Antibody substitutions against a CXXX repeat peptide modification system protein

The starting design is an antibody Fv, modelled against this Eubacteriales protein with VL lying along a helical face and VH touching at the edge. All structures and effects on binding here are inferred by computation, not observed.

Target sequence: MMNHIKVGKVTVAEKNFMLPIYNRRASLEELILTVSEKVHPDLYGKINNDLASTRIEYDNWWQKMQQKYSWKVNQNGYWIMDFNTCEVMLNEECEQANV

Starting design: VH: QVQLVQSGAEVKKPGSSVKVSCKASGGSFSRYAIGWVRQAPGQGLEWVGSVIPISGTANYARKFQGRVTITADKSSNIAYMELTSLRFEDTAVYYCARIRLALSLPPFDILSAGKNVWGQGTTVTVSS VL: QSALTQPPSASGSPGQSVTISCTGTYNDFGNYNRVSWYQQHAGKVPKLMIFEARFRASGVPDRFSGSKSGNTASLTVSGLQAEDEADYYCSSVDVLKDVIVFGGGTKLTVL

Computed backbone of the complex, before any changes:
Amino acid sequence: MMNHIKVGKVTVAEKNFMLPIYNRRASLEELILTVSEKVHPDLYGKINNDLASTRIEYDNWWQKMQQKYSWKVNQNGYWIMDFNTCEVMLNEECEQANV
Amino acid sequence: QVQLVQSGAEVKKPGSSVKVSCKASGGSFSRYAIGWVRQAPGQGLEWVGSVIPISGTANYARKFQGRVTITADKSSNIAYMELTSLRFEDTAVYYCARIRLALSLPPFDILSAGKNVWGQGTTVTVSS
Amino acid sequence: QSALTQPPSASGSPGQSVTISCTGTYNDFGNYNRVSWYQQHAGKVPKLMIFEARFRASGVPDRFSGSKSGNTASLTVSGLQAEDEADYYCSSVDVLKDVIVFGGGTKLTVL
Repeated sequence: MMNHIKVGKVTVAEKNFMLPIYNRRASLEELILTVSEKVHPDLYGKINNDLASTRIEYDNWWQKMQQKYSWKVNQNGYWIMDFNTCEVMLNEECEQANV
Repeated sequence: QVQLVQSGAEVKKPGSSVKVSCKASGGSFSRYAIGWVRQAPGQGLEWVGSVIPISGTANYARKFQGRVTITADKSSNIAYMELTSLRFEDTAVYYCARIRLALSLPPFDILSAGKNVWGQGTTVTVSS
Repeated sequence: QSALTQPPSASGSPGQSVTISCTGTYNDFGNYNRVSWYQQHAGKVPKLMIFEARFRASGVPDRFSGSKSGNTASLTVSGLQAEDEADYYCSSVDVLKDVIVFGGGTKLTVL
């Protein structure tokens, strides 16, 4: 079961910067699953190049935010943001403590 | 807490095949890629390939293309690596690891690359 | 040949600092911060030390730190101790090829 821990917030301006990057990454990830590299190598290549650069922008935003706000990091978890509230949650897997 | 438990050591002859299993327990198997990394005696870590259990999509390092098949059984949470036409140079410890190979839900990919979930290793010895 | 270049060895005396470099030769390495560092003692499973270039994994002492500038990531071990003698590997993702890459490894000797 995942623990959901609020670790912070970003500003509306910071969220507004990320939102189009998030949407583009999500759309490209769905799109690339529908295209065969074998059948359509040129189209696949264009999508893959765009996805790679979008992933880099996505990662850089998260690194900048963590560096600014210094919120909790977990090697076995991940951050998510509520785009309506600008709240950042850390989702982490529960350790198996029951014996 | 996720654990990866691998099958036991194998001794094989040149030209034969080996199939190593990697069972995930205590966590989500289907939300990650399972990667395979090998280490020959006295050598460094070498990427073999991966599978994404939910889609069955596998990727292989160029060196192993044509000789390796990596699969996953989502229902049992077991991933497999099969290496064929074994050579003496394939003698190594083979590790599975939970490694992100494609982007998933945000910000999952950033933290997944650093996950410290490795199987215990499976020694494969190729000798005549 | 490895896409990530590490020195084959490094050494230092107890209490000193040692920095191990990891230089990428593929284009997007300089723009990407998904670099991990693994420690491996002889006969043991690799252990994650640093993820995302600069974060310490759980249970890793503060004397281990990581950074990245352009095409070079660095692992610094300060206050060197005997138990730090191990092999160290950097690792990253070639985002365009969607593949994991490893450095060749650095054998750290504590003198």

Numbering runs sequentially along each chain, and residues not marked VH or VL belong to the target. VL follows the helical stretch from Asn48 to Gln67, where VL Arg34 forms a salt bridge with Asp59, and also reaches loop residues Val73 and Gln75. VH Arg31 hydrogen-bonds to Tyr78, and VH Arg98 pairs with Glu93.

1. What follows from histidine in place of VH Ile110 and tyrosine in place of VL Ser58? The mutant is expected to be a weaker binder, and the starting design stays. VH Ile110 had no lasting contact, while VL Ser58 bonded through its backbone to Gln75. The mutant has no reliable pose, so the cause is unclear.

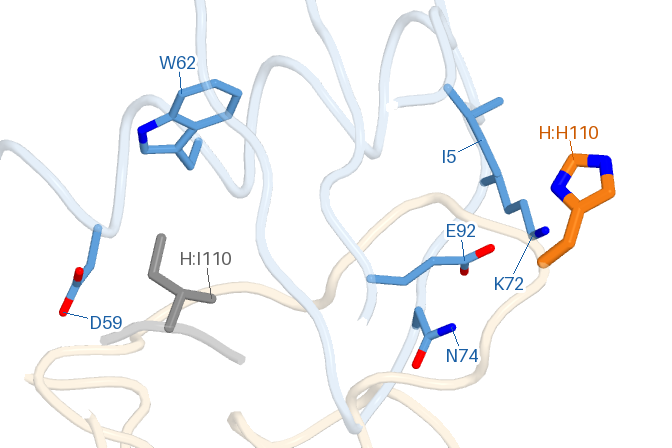
Histidine in place of VH Ile110, overlaid on the earlier pose near the target's Asp59 and Trp62, with the old side chain gray, the new one orange and target residues blue. Each close-up shows one of several predicted models, with close polar atoms joined by dashes; the text follows the consensus of the predictions, so the two can differ.

2. How do isoleucine in place of VH Leu103 and tryptophan in place of VL Tyr32 fare? Predicted affinity holds about level, and neither is kept. VH Ile103 gains contact with Trp79. VL Trp32 still rests against Ile56 and Asp59 but lacks the tyrosine's hydrogen bond to Asp59, so gain and loss may cancel.

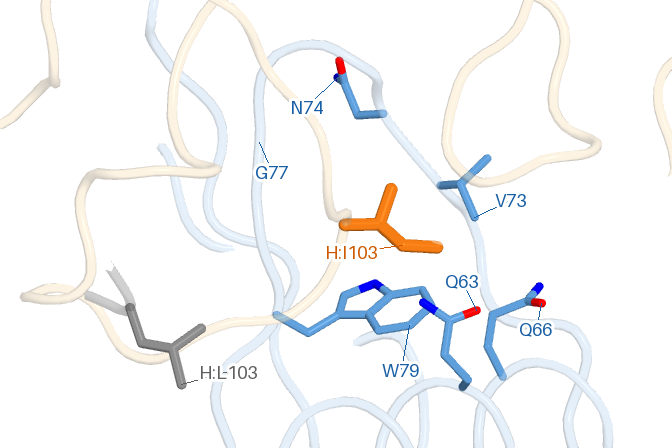
Isoleucine in place of VH Leu103 near the target's Val73 and Trp79, with the old binder overlaid on the new pose.

3. What about isoleucine in place of VH Leu105 and proline in place of VL Leu96? The pair is predicted to impair binding and is dropped. VH Leu105 only grazed Arg25, whereas VL Leu96 touched Asn49 and made a backbone hydrogen bond to Asn48. Proline restricts the backbone and lacks an amide hydrogen, a possible cause, though no dependable pose emerges.

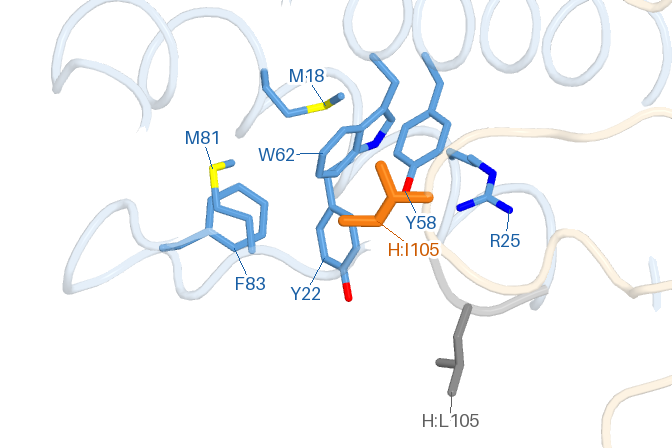
Isoleucine in place of VH Leu105, overlaid on the earlier pose near the target's Arg25 and Tyr58.

4. What do glutamine in place of VH Arg31 and lysine in place of VH Arg98 do? Predicted affinity rises, making this the best design so far. VH Gln31 gives up the bond to Tyr78 and merely brushes Met2, while VH Lys98 preserves the salt bridge to Glu93. VL Arg34 gains packing against Asp59, but other VL contacts lapse, leaving the improvement unexplained.

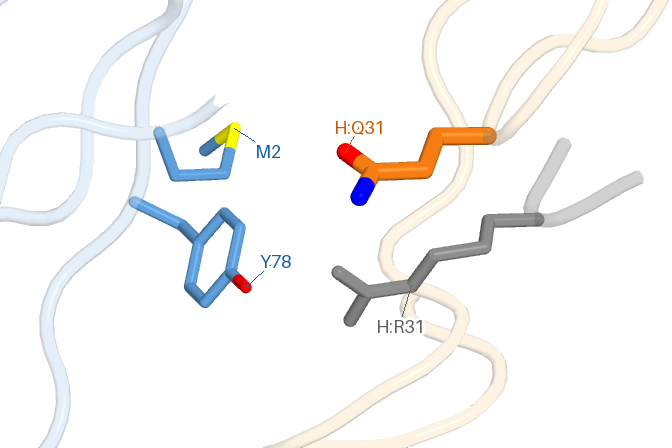
Glutamine in place of VH Arg31, with the target's Met2 and Tyr78.

5. How does the model treat methionine in place of VH Leu103 and arginine in place of VL Phe29? It finds the mutant far less likely to bind, and both are discarded. Neither original residue had a persistent target contact, and the mutant cannot be placed reliably. Swapping an aromatic ring for a charge might disturb the shape of CDR-L1.

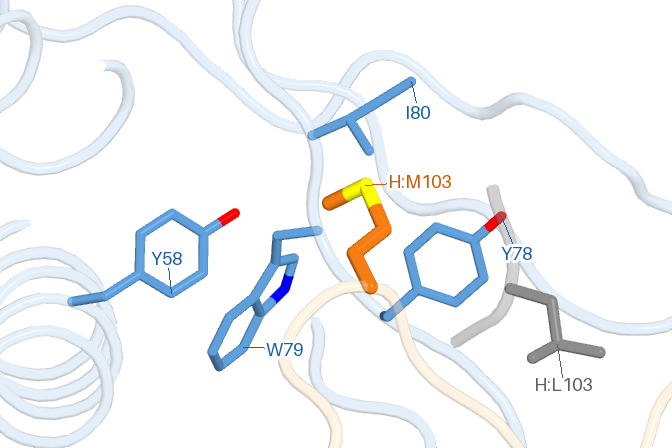
Methionine in place of VH Leu103, overlaid on the earlier pose near the target's Tyr78 and Trp79.

6. What comes of arginine in place of VH Leu101 and glutamate in place of VH Leu105? They are predicted to stabilize the complex, and both carry forward. VH position 101 has no steady contact before or after, but VH Glu105 now meets Ile80 and VH Pro107 meets Tyr78. CDR-H3 may sit better against this target strand.

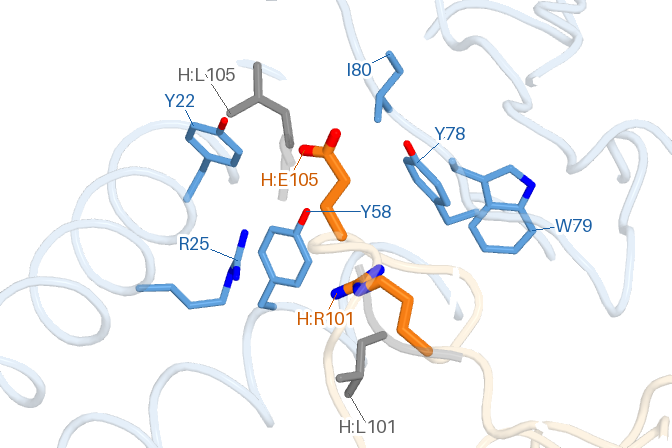
Arginine in place of VH Leu101 and glutamate in place of VH Leu105 near the target's Tyr78 and Ile80, with the old binder overlaid on the new pose.

7. What happens with arginine in place of VH Gln31 and tyrosine in place of VL Arg34? Predicted affinity falls sharply, with no trustworthy pose, and neither is kept. The starting design docked with VH Arg31, so suspicion rests on VL Tyr34, whose neutral side chain cannot form the salt bridge to Asp59.

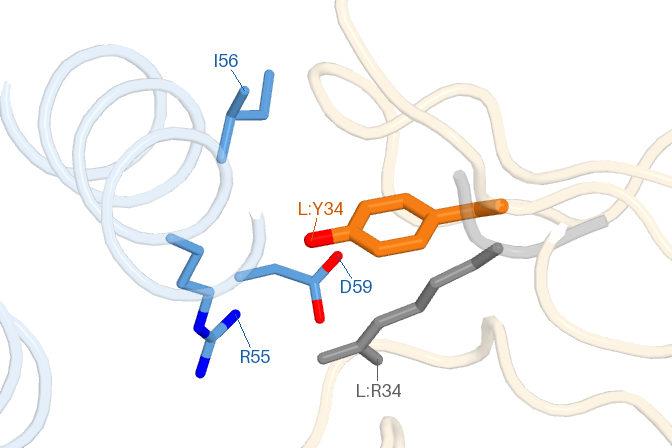
Tyrosine in place of VL Arg34, with the target's Arg55, Ile56 and Asp59.

8. How do methionine in place of VH Leu103 and serine in place of VH Lys115 perform? This mutant is expected to be a stronger binder and becomes the best design so far. Neither position had a steady contact, and VH Ser115 still has none. VH Met103, flexible and hydrophobic, settles against Val73, Gly77, Tyr78 and Trp79, and its backbone hydrogen-bonds to that of Trp79. This probably drives the gain and suggests VL Arg29 caused the trouble in mutant 5, although the backgrounds differ.

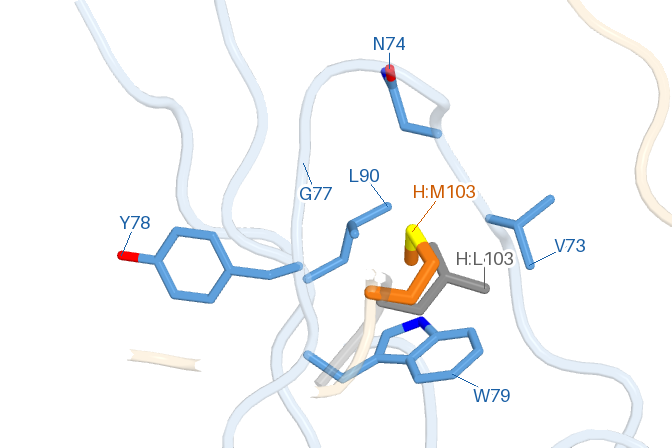
Methionine in place of VH Leu103, with the target's Val73, Gly77, Tyr78 and Trp79.

9. What is the effect of proline in place of VL Phe55 and threonine in place of VL Ser58? They are predicted to destabilize the complex severely and are set aside. VL Phe55 lay against Gln66 and Val73, and VL Ser58 bonded to Gln75. Losing the ring and constraining the CDR-L2 backbone could both hurt, but there is no reliable pose to check.

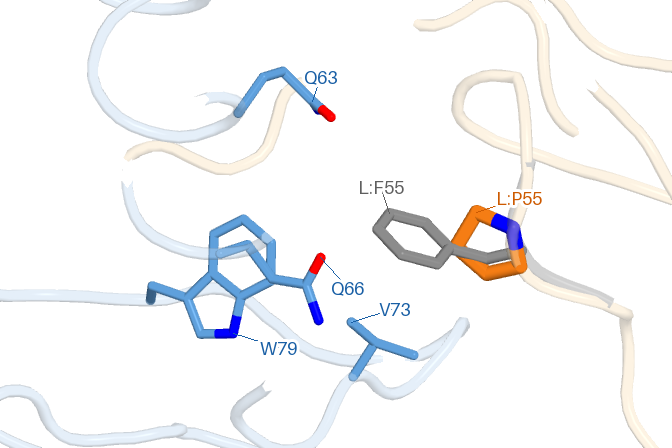
Proline in place of VL Phe55, overlaid on the earlier pose near the target's Gln66 and Val73.

10. What results from lysine in place of VH Pro107 and tyrosine in place of VL Arg54? Predicted binding is about unchanged, so the best design so far stands. VH Lys107 turns a glancing contact with Glu29 into a salt bridge. VL Tyr54 only skims Gln63, losing the arginine's bonds to Gln63 and Gln66 and its contact with Gln67. The effects may offset each other.

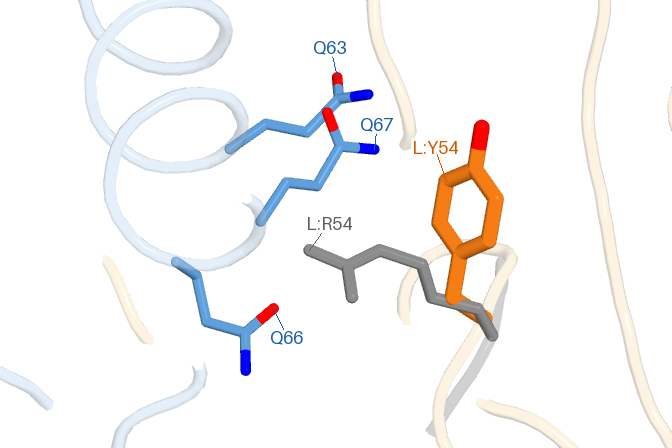
Tyrosine in place of VL Arg54, with the target's Gln63, Gln66 and Gln67.

11. What do leucine in place of VH Glu105 and isoleucine in place of VL Gly30 bring? They are predicted to improve binding, and both are kept. The glutamate had come to lie near Asp59, another negative charge. The restored leucine removes that likely repulsion and packs against Arg25 and Tyr58, so the gain in mutant 6 may have owed little to glutamate. VL Ile30 adds only a light touch on Ile56, while neighboring VL Asn31 gains a bond to Asp59.

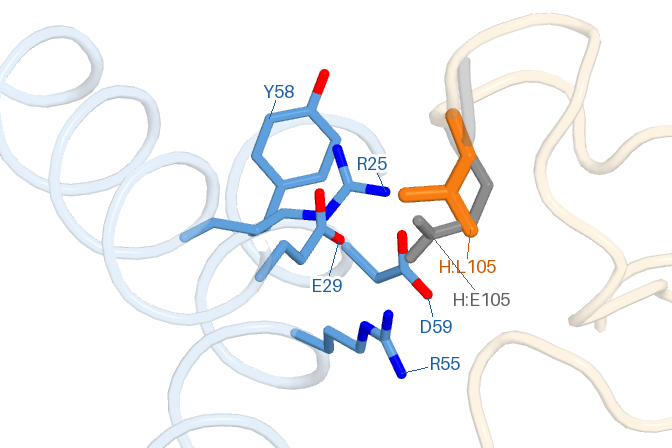
Leucine in place of VH Glu105, with the target's Arg25, Tyr58 and Asp59.

12. How about glutamate in place of VH Ser104 and arginine in place of VL Asn33? The mutant is expected to be a much weaker binder and is dropped. VH Glu104 loses the serine's hydrogen bonds to Asp59 and Trp62 and brings negative charge toward Asp59. VL Arg33 trades a bond to Asn60 for one to the Asp59 backbone. Small, neutral polar residues seem to suit this spot better.

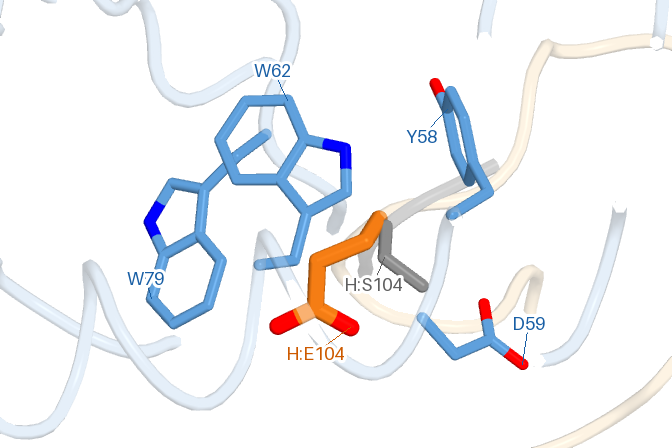
Glutamate in place of VH Ser104, with the target's Tyr58, Asp59 and Trp62.

13. What follows from methionine in place of VH Pro107 and asparagine in place of VL Asp98? By the model, the mutant is more likely to bind, and it becomes the best design so far. VH Met107 loses the proline's contact with Tyr78, and VL Asn98 only grazes Asn48 and Arg55. VH Ser104 gains packing against Tyr58 but loses a bond to Trp62. These shifts offer no clear explanation.

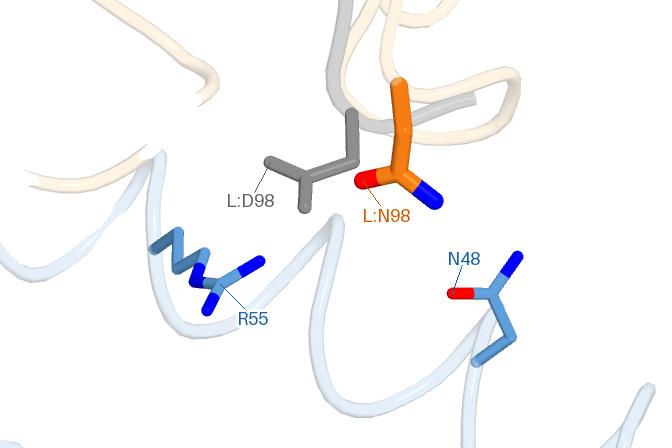
Asparagine in place of VL Asp98, with the target's Asn48 and Arg55.

14. How do glutamine in place of VL Asn33 and lysine in place of VL Arg54 compare? Predicted affinity falls, and neither is kept. VL Gln33 retains the contacts with Asp59, Asn60 and Gln63. VL Lys54 bonds to Gln66 but loses Gln63 and Gln67, suggesting that positive charge alone cannot replace arginine's broad hydrogen-bonding group.

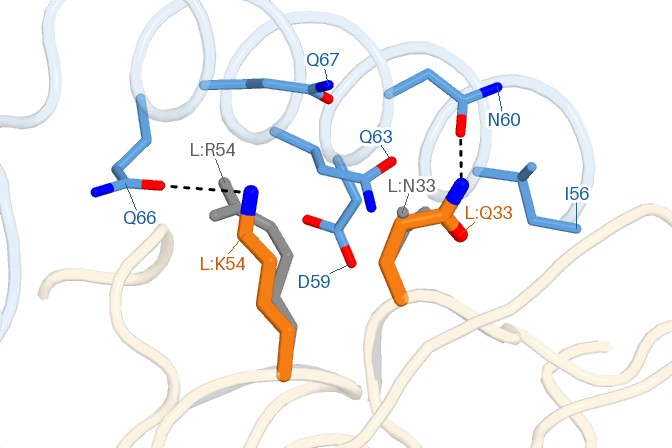
Glutamine in place of VL Asn33 and lysine in place of VL Arg54, with the target's Asn60, Gln63 and Gln66.

15. What happens with serine in place of VL Arg54 and methionine in place of VL Phe55? The pair is predicted to impair binding greatly and is discarded. VL Ser54 appears too short to reach the target's glutamines. VL Met55 keeps Gln66 and Val73 but loses the ring's contact with Trp79. Either loss could contribute.

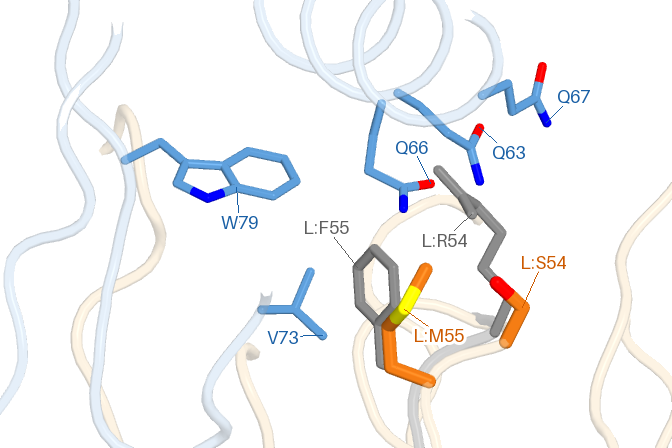
Serine in place of VL Arg54 and methionine in place of VL Phe55, with the target's Gln63, Gln66 and Trp79.

16. What do glutamine in place of VL Arg54 and methionine in place of VL Val95 do? Predicted affinity stays much the same, and neither is adopted. VL Gln54 still bonds to Gln63 but loses Gln66 and Gln67. The longer VL Met95 adds Arg55 to its contacts with Ala52 and Ile56, perhaps compensating.

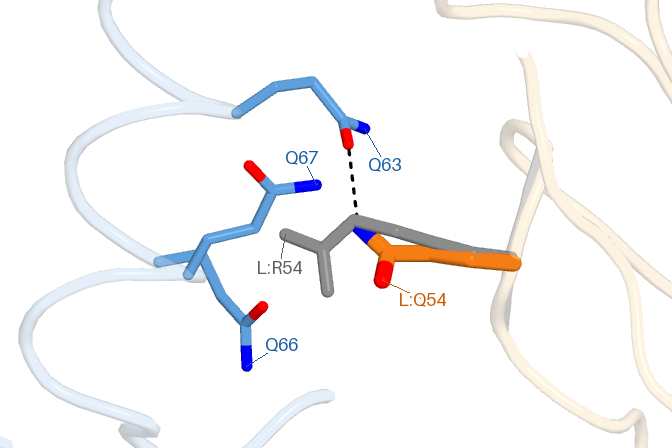
Glutamine in place of VL Arg54, with the target's Gln63, Gln66 and Gln67.

The best design overall is mutant 13, expected to be a far stronger binder than the start. It carries VH Gln31, Lys98, Arg101, Met103, Met107 and Ser115, with VL Ile30 and Asn98.

Final design: VH: QVQLVQSGAEVKKPGSSVKVSCKASGGSFSQYAIGWVRQAPGQGLEWVGSVIPISGTANYARKFQGRVTITADKSSNIAYMELTSLRFEDTAVYYCAKIRRAMSLPMFDILSAGSNVWGQGTTVTVSS VL: QSALTQPPSASGSPGQSVTISCTGTYNDFINYNRVSWYQQHAGKVPKLMIFEARFRASGVPDRFSGSKSGNTASLTVSGLQAEDEADYYCSSVDVLKNVIVFGGGTKLTVL

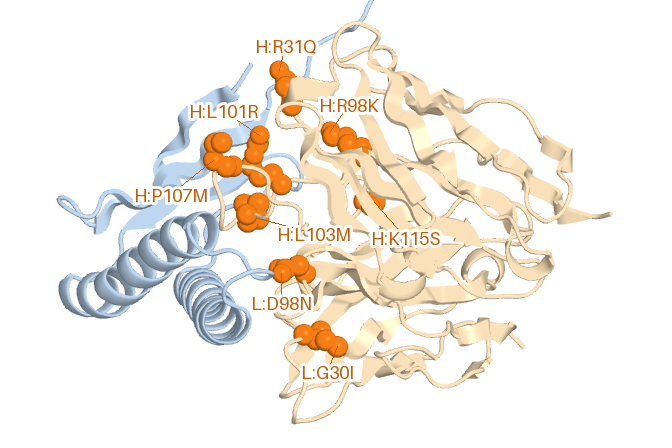
The final complex, with the target pale blue, the binder pale orange and side chains that differ from the start as orange spheres.

The predictions favor a binder that grips both the target's helical face and the strand around Trp79, though paired substitutions leave individual contributions uncertain. At the strand they favor flexible, hydrophobic VH Met103, with aromatic VL Phe55 also meeting Val73 and Trp79. Around Asp59 they favor positive VL Arg34 and compact hydrogen-bonding residues at VH 104 and VL 31 and 33. Nonpolar VL Phe29, Val95 and Leu96 cover the patch around Ala52. Arginine at VL 54 engages Gln63, Gln66 and Gln67 most fully, although tyrosine and glutamine are tolerated alongside other substitutions.

The predictions argue against negative charge near Asp59, loss of its salt bridge, arginine at VL 29, lysine or serine at VL 54, and proline at VL 55 or 96.